Designing a minibinder against a DUF4265 domain-containing protein

Let's begin with a tryptophan. It sits on a beta strand of our target, a DUF4265 domain-containing protein from unclassified Roseateles, with hydrophobic and acidic side chains nearby. Every structure and binding outcome we will see comes from computation, and none from measurement.

Here is the target: MAVWQFDVQLFQVSLDVPLPSGTRGEAWRLLPARFGANVALVDGWIAFGDEAGNRVDLVELEHDECELHARFDARSSDLEDFVARVCELAIQLGCQFYCDELSETIAPVPAALKHALQRSVAWRYALDPGSFLSGL

And here is the starting binder, a helical protein of 78 residues: MAARAIYLILRFYKRLLLKAVEKGKPIEEVFTPEEIEELLEEFLEQYGVSVEEYKKVKKEYADKIEKLLRKLFEENRR

That tryptophan is the target's Trp45, and the binder lays its first helix across it, touching it with Ile6, Tyr7 and Leu10. The binder's third helix reaches the target's N-terminus. Each candidate makes one or more swaps in the best binder so far, which we call the reference.

1. The R4I form of the binder is predicted to grip the target far less tightly. In the reference, binder Arg4 lies against target Leu61 and forms a salt bridge with target Glu67. With isoleucine, no reliable bound structure emerges. Isoleucine is hydrophobic enough for a leucine neighbour but offers a carboxylate nothing, so the lost polar partnership is a likely cause.

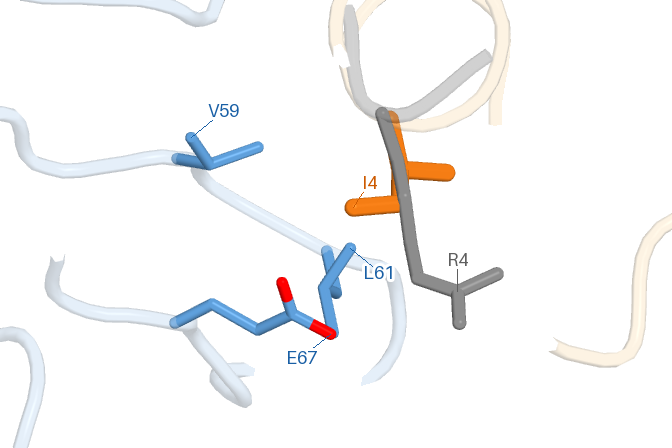
R4I beside target Val59, Leu61 and Glu67, with the old side chain gray, the new one orange and the target's residues blue. Each close-up shows one of several predicted models, with close polar atoms joined by dashes; only those that persist from model to model count as bonds in the text.

2. If L17H/L18M/R78Y goes ahead, the reference is expected to remain the better binder. Binder Leu18 rests against target Glu101 and Val121, while Leu17 has no lasting contact and Arg78 only grazes target Leu133. The candidate cannot be placed with confidence. Disturbing Leu18 is a plausible explanation, but we cannot separate the swaps.

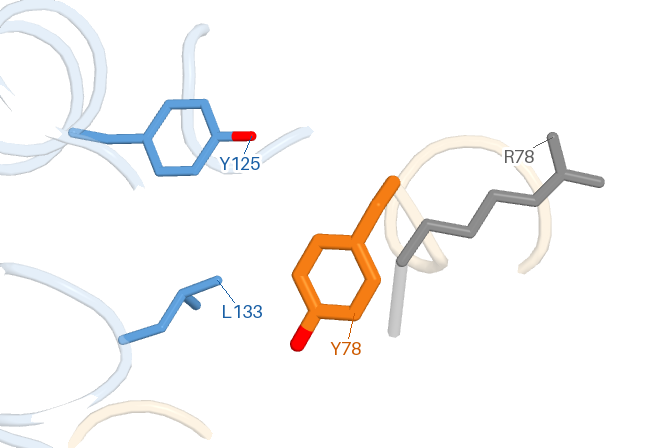
R78Y with target Tyr125 and Leu133.

3. With R4H, the predicted association with the target seems to hold. Histidine lies against target Val59, Leu61 and Glu67, and replaces the salt bridge to Glu67 with a hydrogen bond. Set beside isoleucine, this suggests that position 4 needs a polar partner for Glu67, though not necessarily arginine. The reference stays as it is.

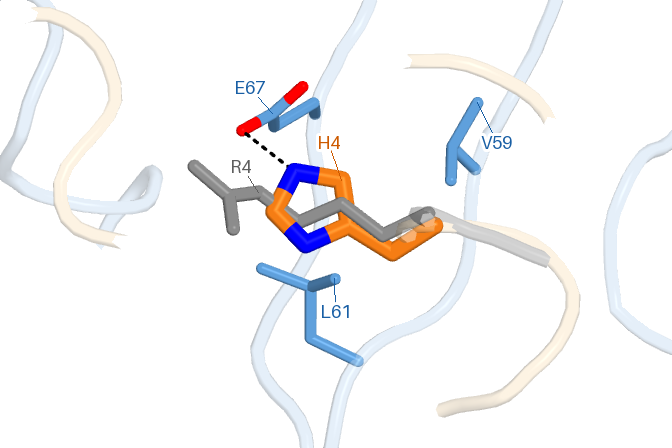
R4H with target Val59, Leu61 and Glu67.

4. In our computational screen, A3Y/K14N/K25M is predicted to weaken binding sharply. Binder Ala3 sits against target Gly44, where a tyrosine may not fit. Binder Lys14 touches target Met1, hydrogen-bonds to the backbone of Gln5 and pairs with Asp7, a reach that asparagine may lack. Lys25 has no regular partner. With no dependable complex to inspect, both explanations remain guesses.

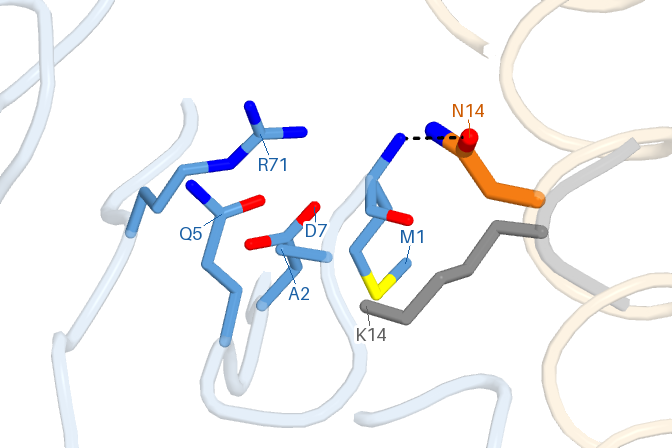
K14N with target Met1, Ala2, Gln5, Asp7 and Arg71.

5. Computed for R4D/L18Y/N76L: much weaker binding to the target. Again the placement is uncertain, so we reason from the old contacts. Aspartate would bring a negative charge toward target Glu67, and tyrosine would add bulk beside target Glu101 and Val121. Leucine cannot make the side-chain hydrogen bonds available to binder Asn76, which bonds to the backbone of target Met1 and Val3. Any of these could contribute.

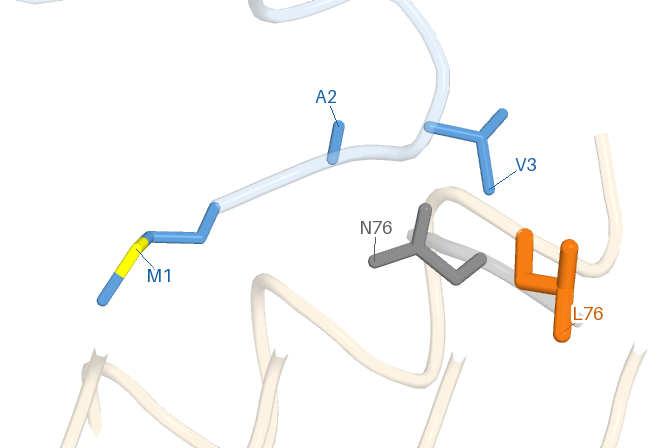
N76L with target Met1, Ala2 and Val3.

6. For K14H, the model expects binding to rise. Binder residue 14 gives up its salt bridge to target Asp7 and its bond to the Gln5 backbone. Histidine instead nestles against target Met1 and Gln5 and hydrogen-bonds to the backbone of Ala2. Elsewhere, binder Val21 reaches target Val3, Glu22 reaches Val121, and Tyr47 bonds to Asp100. A compact polar ring may seat the helix better against the target's N-terminus. This becomes the reference.

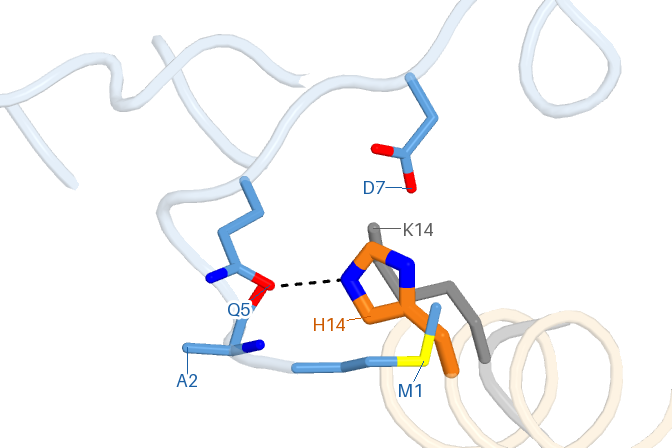
K14H with target Met1, Ala2, Gln5 and Asp7.

7. The R4V/G24A/E75T form is predicted to grip the target much more loosely, and it has no trustworthy bound arrangement. Binder Gly24 only brushes target Leu136, and Glu75 only brushes target Met1 and Trp4. Arg4, however, spans target Val59, Leu61 and Glu67. Valine cannot keep its salt bridge, which makes that swap the leading suspect, given what we saw with isoleucine.

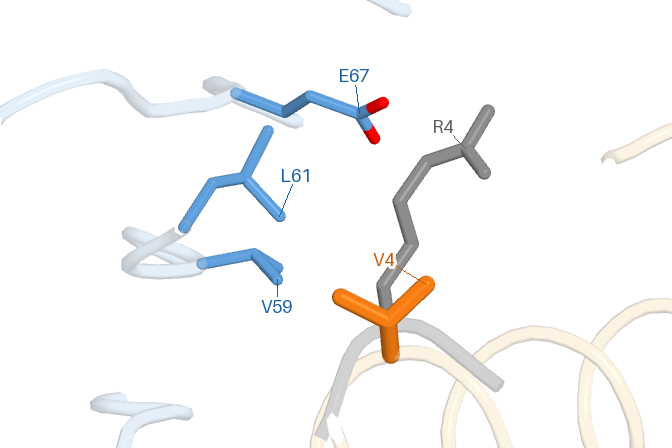
R4V with target Val59, Leu61 and Glu67.

8. If S50T/L68F goes ahead, the reference should be roughly matched in predicted binding. Binder position 50 stays clear of the target with either residue. Leu68 skims target Val42 and Trp45, whereas phenylalanine settles against Leu41 and Val42. There appears to be room for the ring, but the added contact brings no evident gain, so we keep the reference.

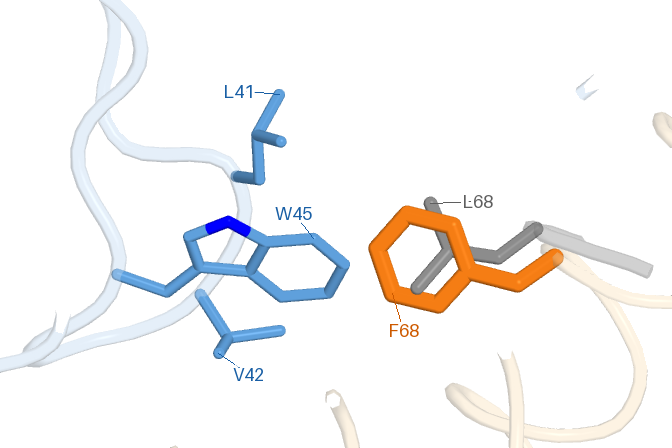
L68F with target Leu41, Val42 and Trp45.

9. With R4W/L10R/R78K, the modelled association seems to deteriorate badly, leaving no credible complex. Tryptophan gives up the salt bridge to target Glu67. Arginine puts a charge where binder Leu10 meets target Met1 and Trp45, and burying it there could be costly. The swap at position 78, which hardly reaches target Leu133, looks the mildest.

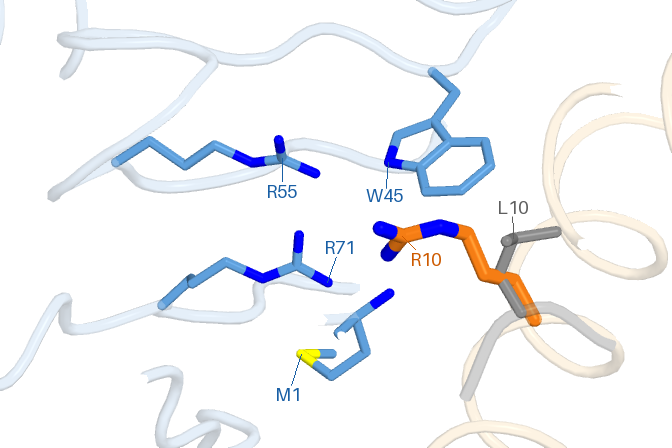
L10R with target Met1, Trp45, Arg55 and Arg71.

10. Our screen predicts that V21I weakens binding. Both side chains touch target Val3 and Phe132, so the extra carbon finds no new partner. Meanwhile, far along the helix, binder Ile6 loses target Val42. Perhaps the larger residue nudges the whole helix, although the local contacts do not explain the result.

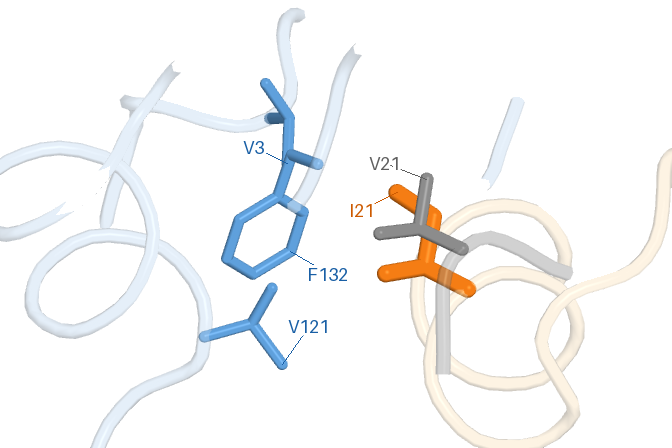
V21I with target Val3, Val121 and Phe132.

11. Computed for M1S/Y7F/R78Q: much tighter binding to the target. Binder Phe7 keeps the tyrosine's contacts with target Trp45, Val59 and His69, but drops the hydrogen bond to His69. Binder Arg11 gains salt bridges to target Asp7 and Asp57, despite coming close to the like-charged Arg71. At the binder's ends, Ser1 trades methionine's contact with target Glu62 for a light touch on Glu60 and Leu61, and Gln78 has no lasting contact. Removing the hydroxyl may let this region settle differently, but the credit belongs to the set. All three swaps enter the reference.

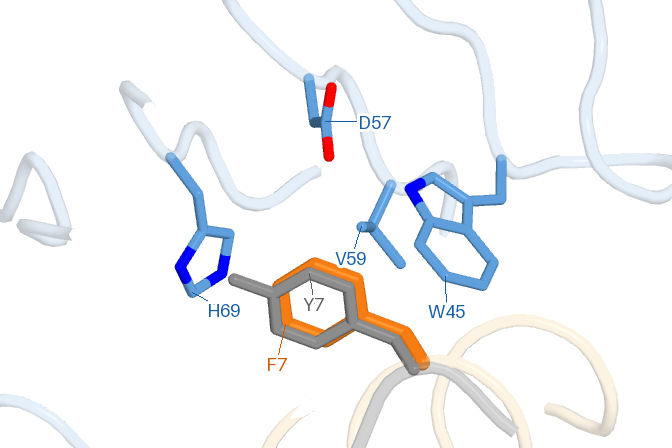
Y7F with target Trp45, Asp57, Val59 and His69.

12. For F7Y/E22Q/K71I, the model expects binding to fall steeply. The hydrogen bond to target His69 returns, and binder Arg11 leaves target Asp7 and Asp57 for Asp100. That reversal supports a link between the hydroxyl and where Arg11 sits. But binder residue 22 also loses target Val121 and its salt bridge to Arg124, and residue 71 loses its salt bridge to target Glu51, so tyrosine cannot take all the blame.

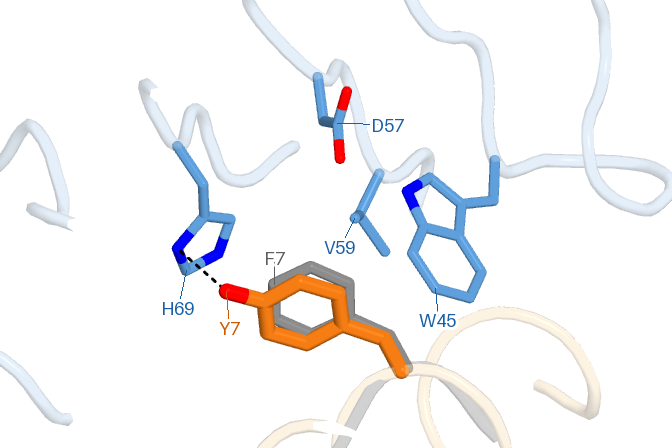
F7Y with target Trp45, Asp57, Val59 and His69.

13. The L10M/L72F form is predicted to grip the target more tightly. The partners stay the same: target Met1 and Trp45 for binder residue 10, and target Met1 for residue 72. A flexible methionine and a broad ring may simply fit around them better. Binder Ser1 gains a bond to the backbone of target Glu60, while Arg11 loses target Asp57 and Asn76 loses target Ala2 and Val3. We carry both swaps forward, without knowing which matters more.

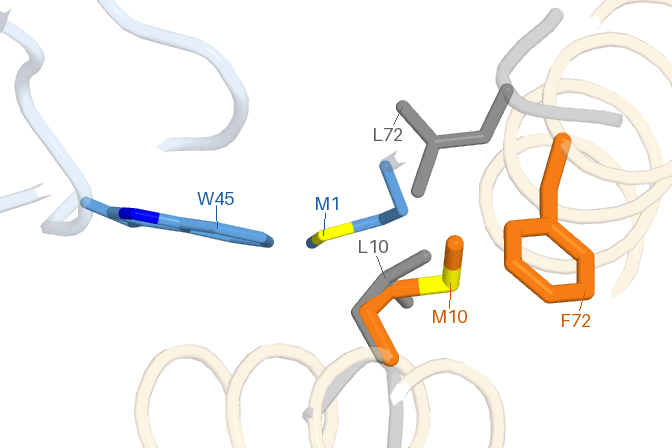
L10M/L72F with target Met1 and Trp45.

14. If P26V/E75I goes ahead, we expect it to bind about as well as the reference. Binder Pro26 only skirts target Gly135, and valine makes no lasting contact. At position 75, a hydrogen bond to the backbone of target Met1 gives way to hydrophobic contact with target Trp4. This looks like an even trade, and the reference stands.

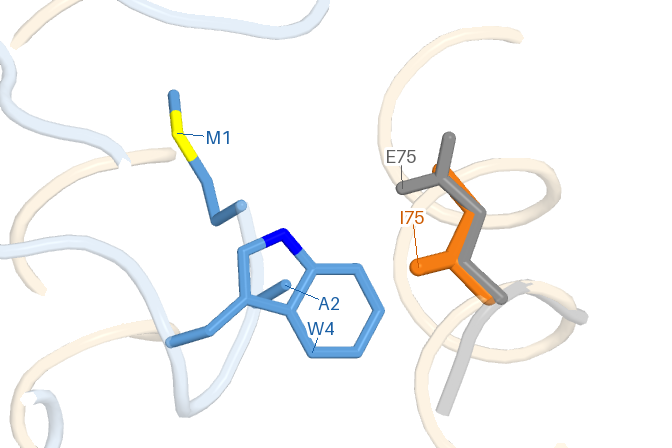
E75I with target Met1, Ala2 and Trp4.

15. With F7I/G24D, the computed association seems to deteriorate greatly. Isoleucine still touches target Trp45, Val59 and His69, yet binder Ser1 loses target Glu60, Arg4 loses Val59, and Met10 loses Met1. Binder Asn76 does regain target Ala2 and Val3. A branched side chain may support the helix less well than a flat ring. Still, Asp24 also gives up glycine's backbone freedom and its faint contact with target Gly135 and Leu136.

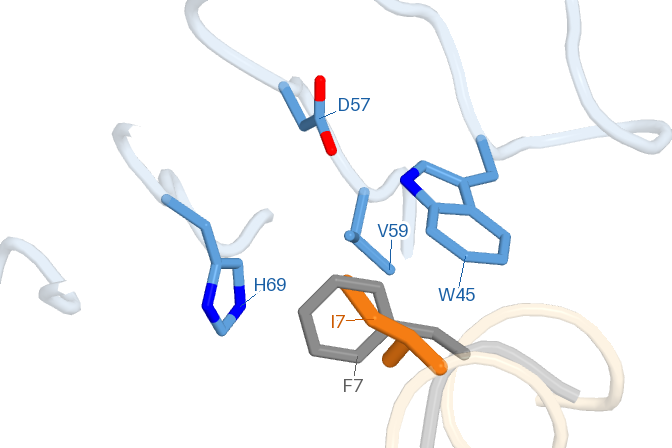
F7I with target Trp45, Asp57, Val59 and His69.

16. In the screen, R4M/M10Q/L17R is predicted to weaken binding severely. Binder Met4 keeps arginine's neighbours but loses the salt bridge to target Glu67. Gln10 gains a hydrogen bond to target Arg71, though it brings a polar group against target Met1 and Trp45. Arg17 keeps target Val3 but loses Ala2, and binder His14 loses its bond to the Ala2 backbone. Touching the same residues seems insufficient when the chemistry changes.

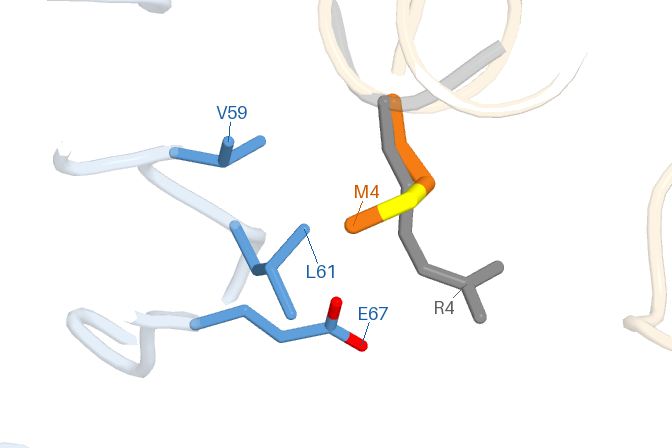
R4M with target Val59, Leu61 and Glu67.

17. Computed for I6E/L17I/L18T: far weaker binding, with the binder shifted on the target. Binder residue 6 leaves target Val42 and Trp45, and residue 17 leaves target Ala2 and Val3, although Thr18 still meets target Glu101 and Val121. Binder Phe7 now reaches target Leu41 and Val42. A carboxylate probably suits that hydrophobic patch poorly, and the new beta-branched residues may also strain the helix.

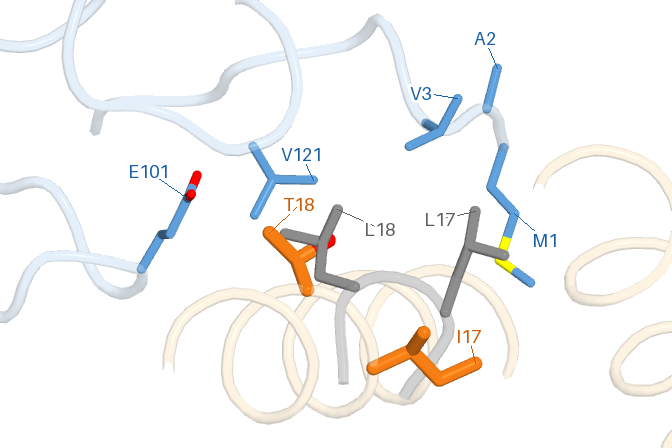
L18T/L17I with target Met1, Ala2, Val3, Glu101 and Val121.

18. For R11P/R15Q, the model expects binding to fall. Proline loses the salt bridge to target Asp7 and only grazes target Met1, while glutamine reduces the salt bridge with target Asp100 to a hydrogen bond. Binder Met10 also loses target Trp45, and His14 loses target Gln5. Both the missing charges and a proline within the helix could be responsible.

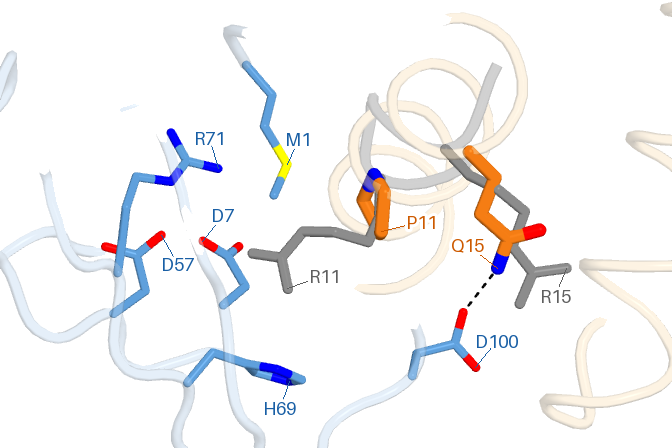
R11P/R15Q with target Met1, Asp7, Asp57, His69, Arg71 and Asp100.

Our best design, then, is candidate 13, which carries M1S/Y7F/L10M/K14H/L72F/R78Q. It is predicted to bind far better than the starting design, with a confidently modelled interface.

Here is its sequence: SAARAIFLIMRFYHRLLLKAVEKGKPIEEVFTPEEIEELLEEFLEQYGVSVEEYKKVKKEYADKIEKLLRKFFEENRQ

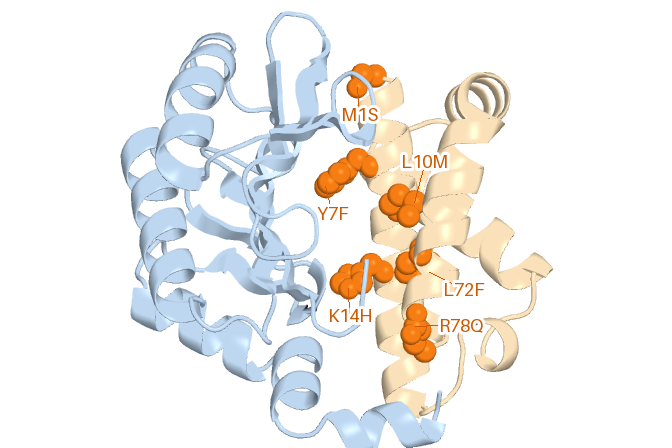
The whole final complex, with the target pale blue, the binder pale orange and the side chains that differ from the start as orange spheres.

So what does this target want? The predictions favor a binder whose first helix covers target Trp45 and Met1 with hydrophobic side chains: isoleucine at 6, phenylalanine at 7 and methionine at 10, with phenylalanine at 72 joining from the third helix. Further along, the favored design keeps leucines at 17 and 18, and valine does better than isoleucine at 21.

Around that core, the predictions favor well-placed polar groups. Binder position 4 needs a partner for target Glu67, either arginine or histidine. Histidine beats lysine at 14, beside the target's N-terminus. Binder Arg11, Arg15 and Lys71 answer target Asp7, Asp100 and Glu51, and Asn76 holds the target's N-terminal backbone.

The clearest things to avoid are isoleucine at 4 and at 21, each tested alone. From grouped swaps, the predictions also argue against other hydrophobic or acidic residues at 4, bulk at 3, polar or charged side chains at 6 and 10, tyrosine or isoleucine at 7, and proline at 11.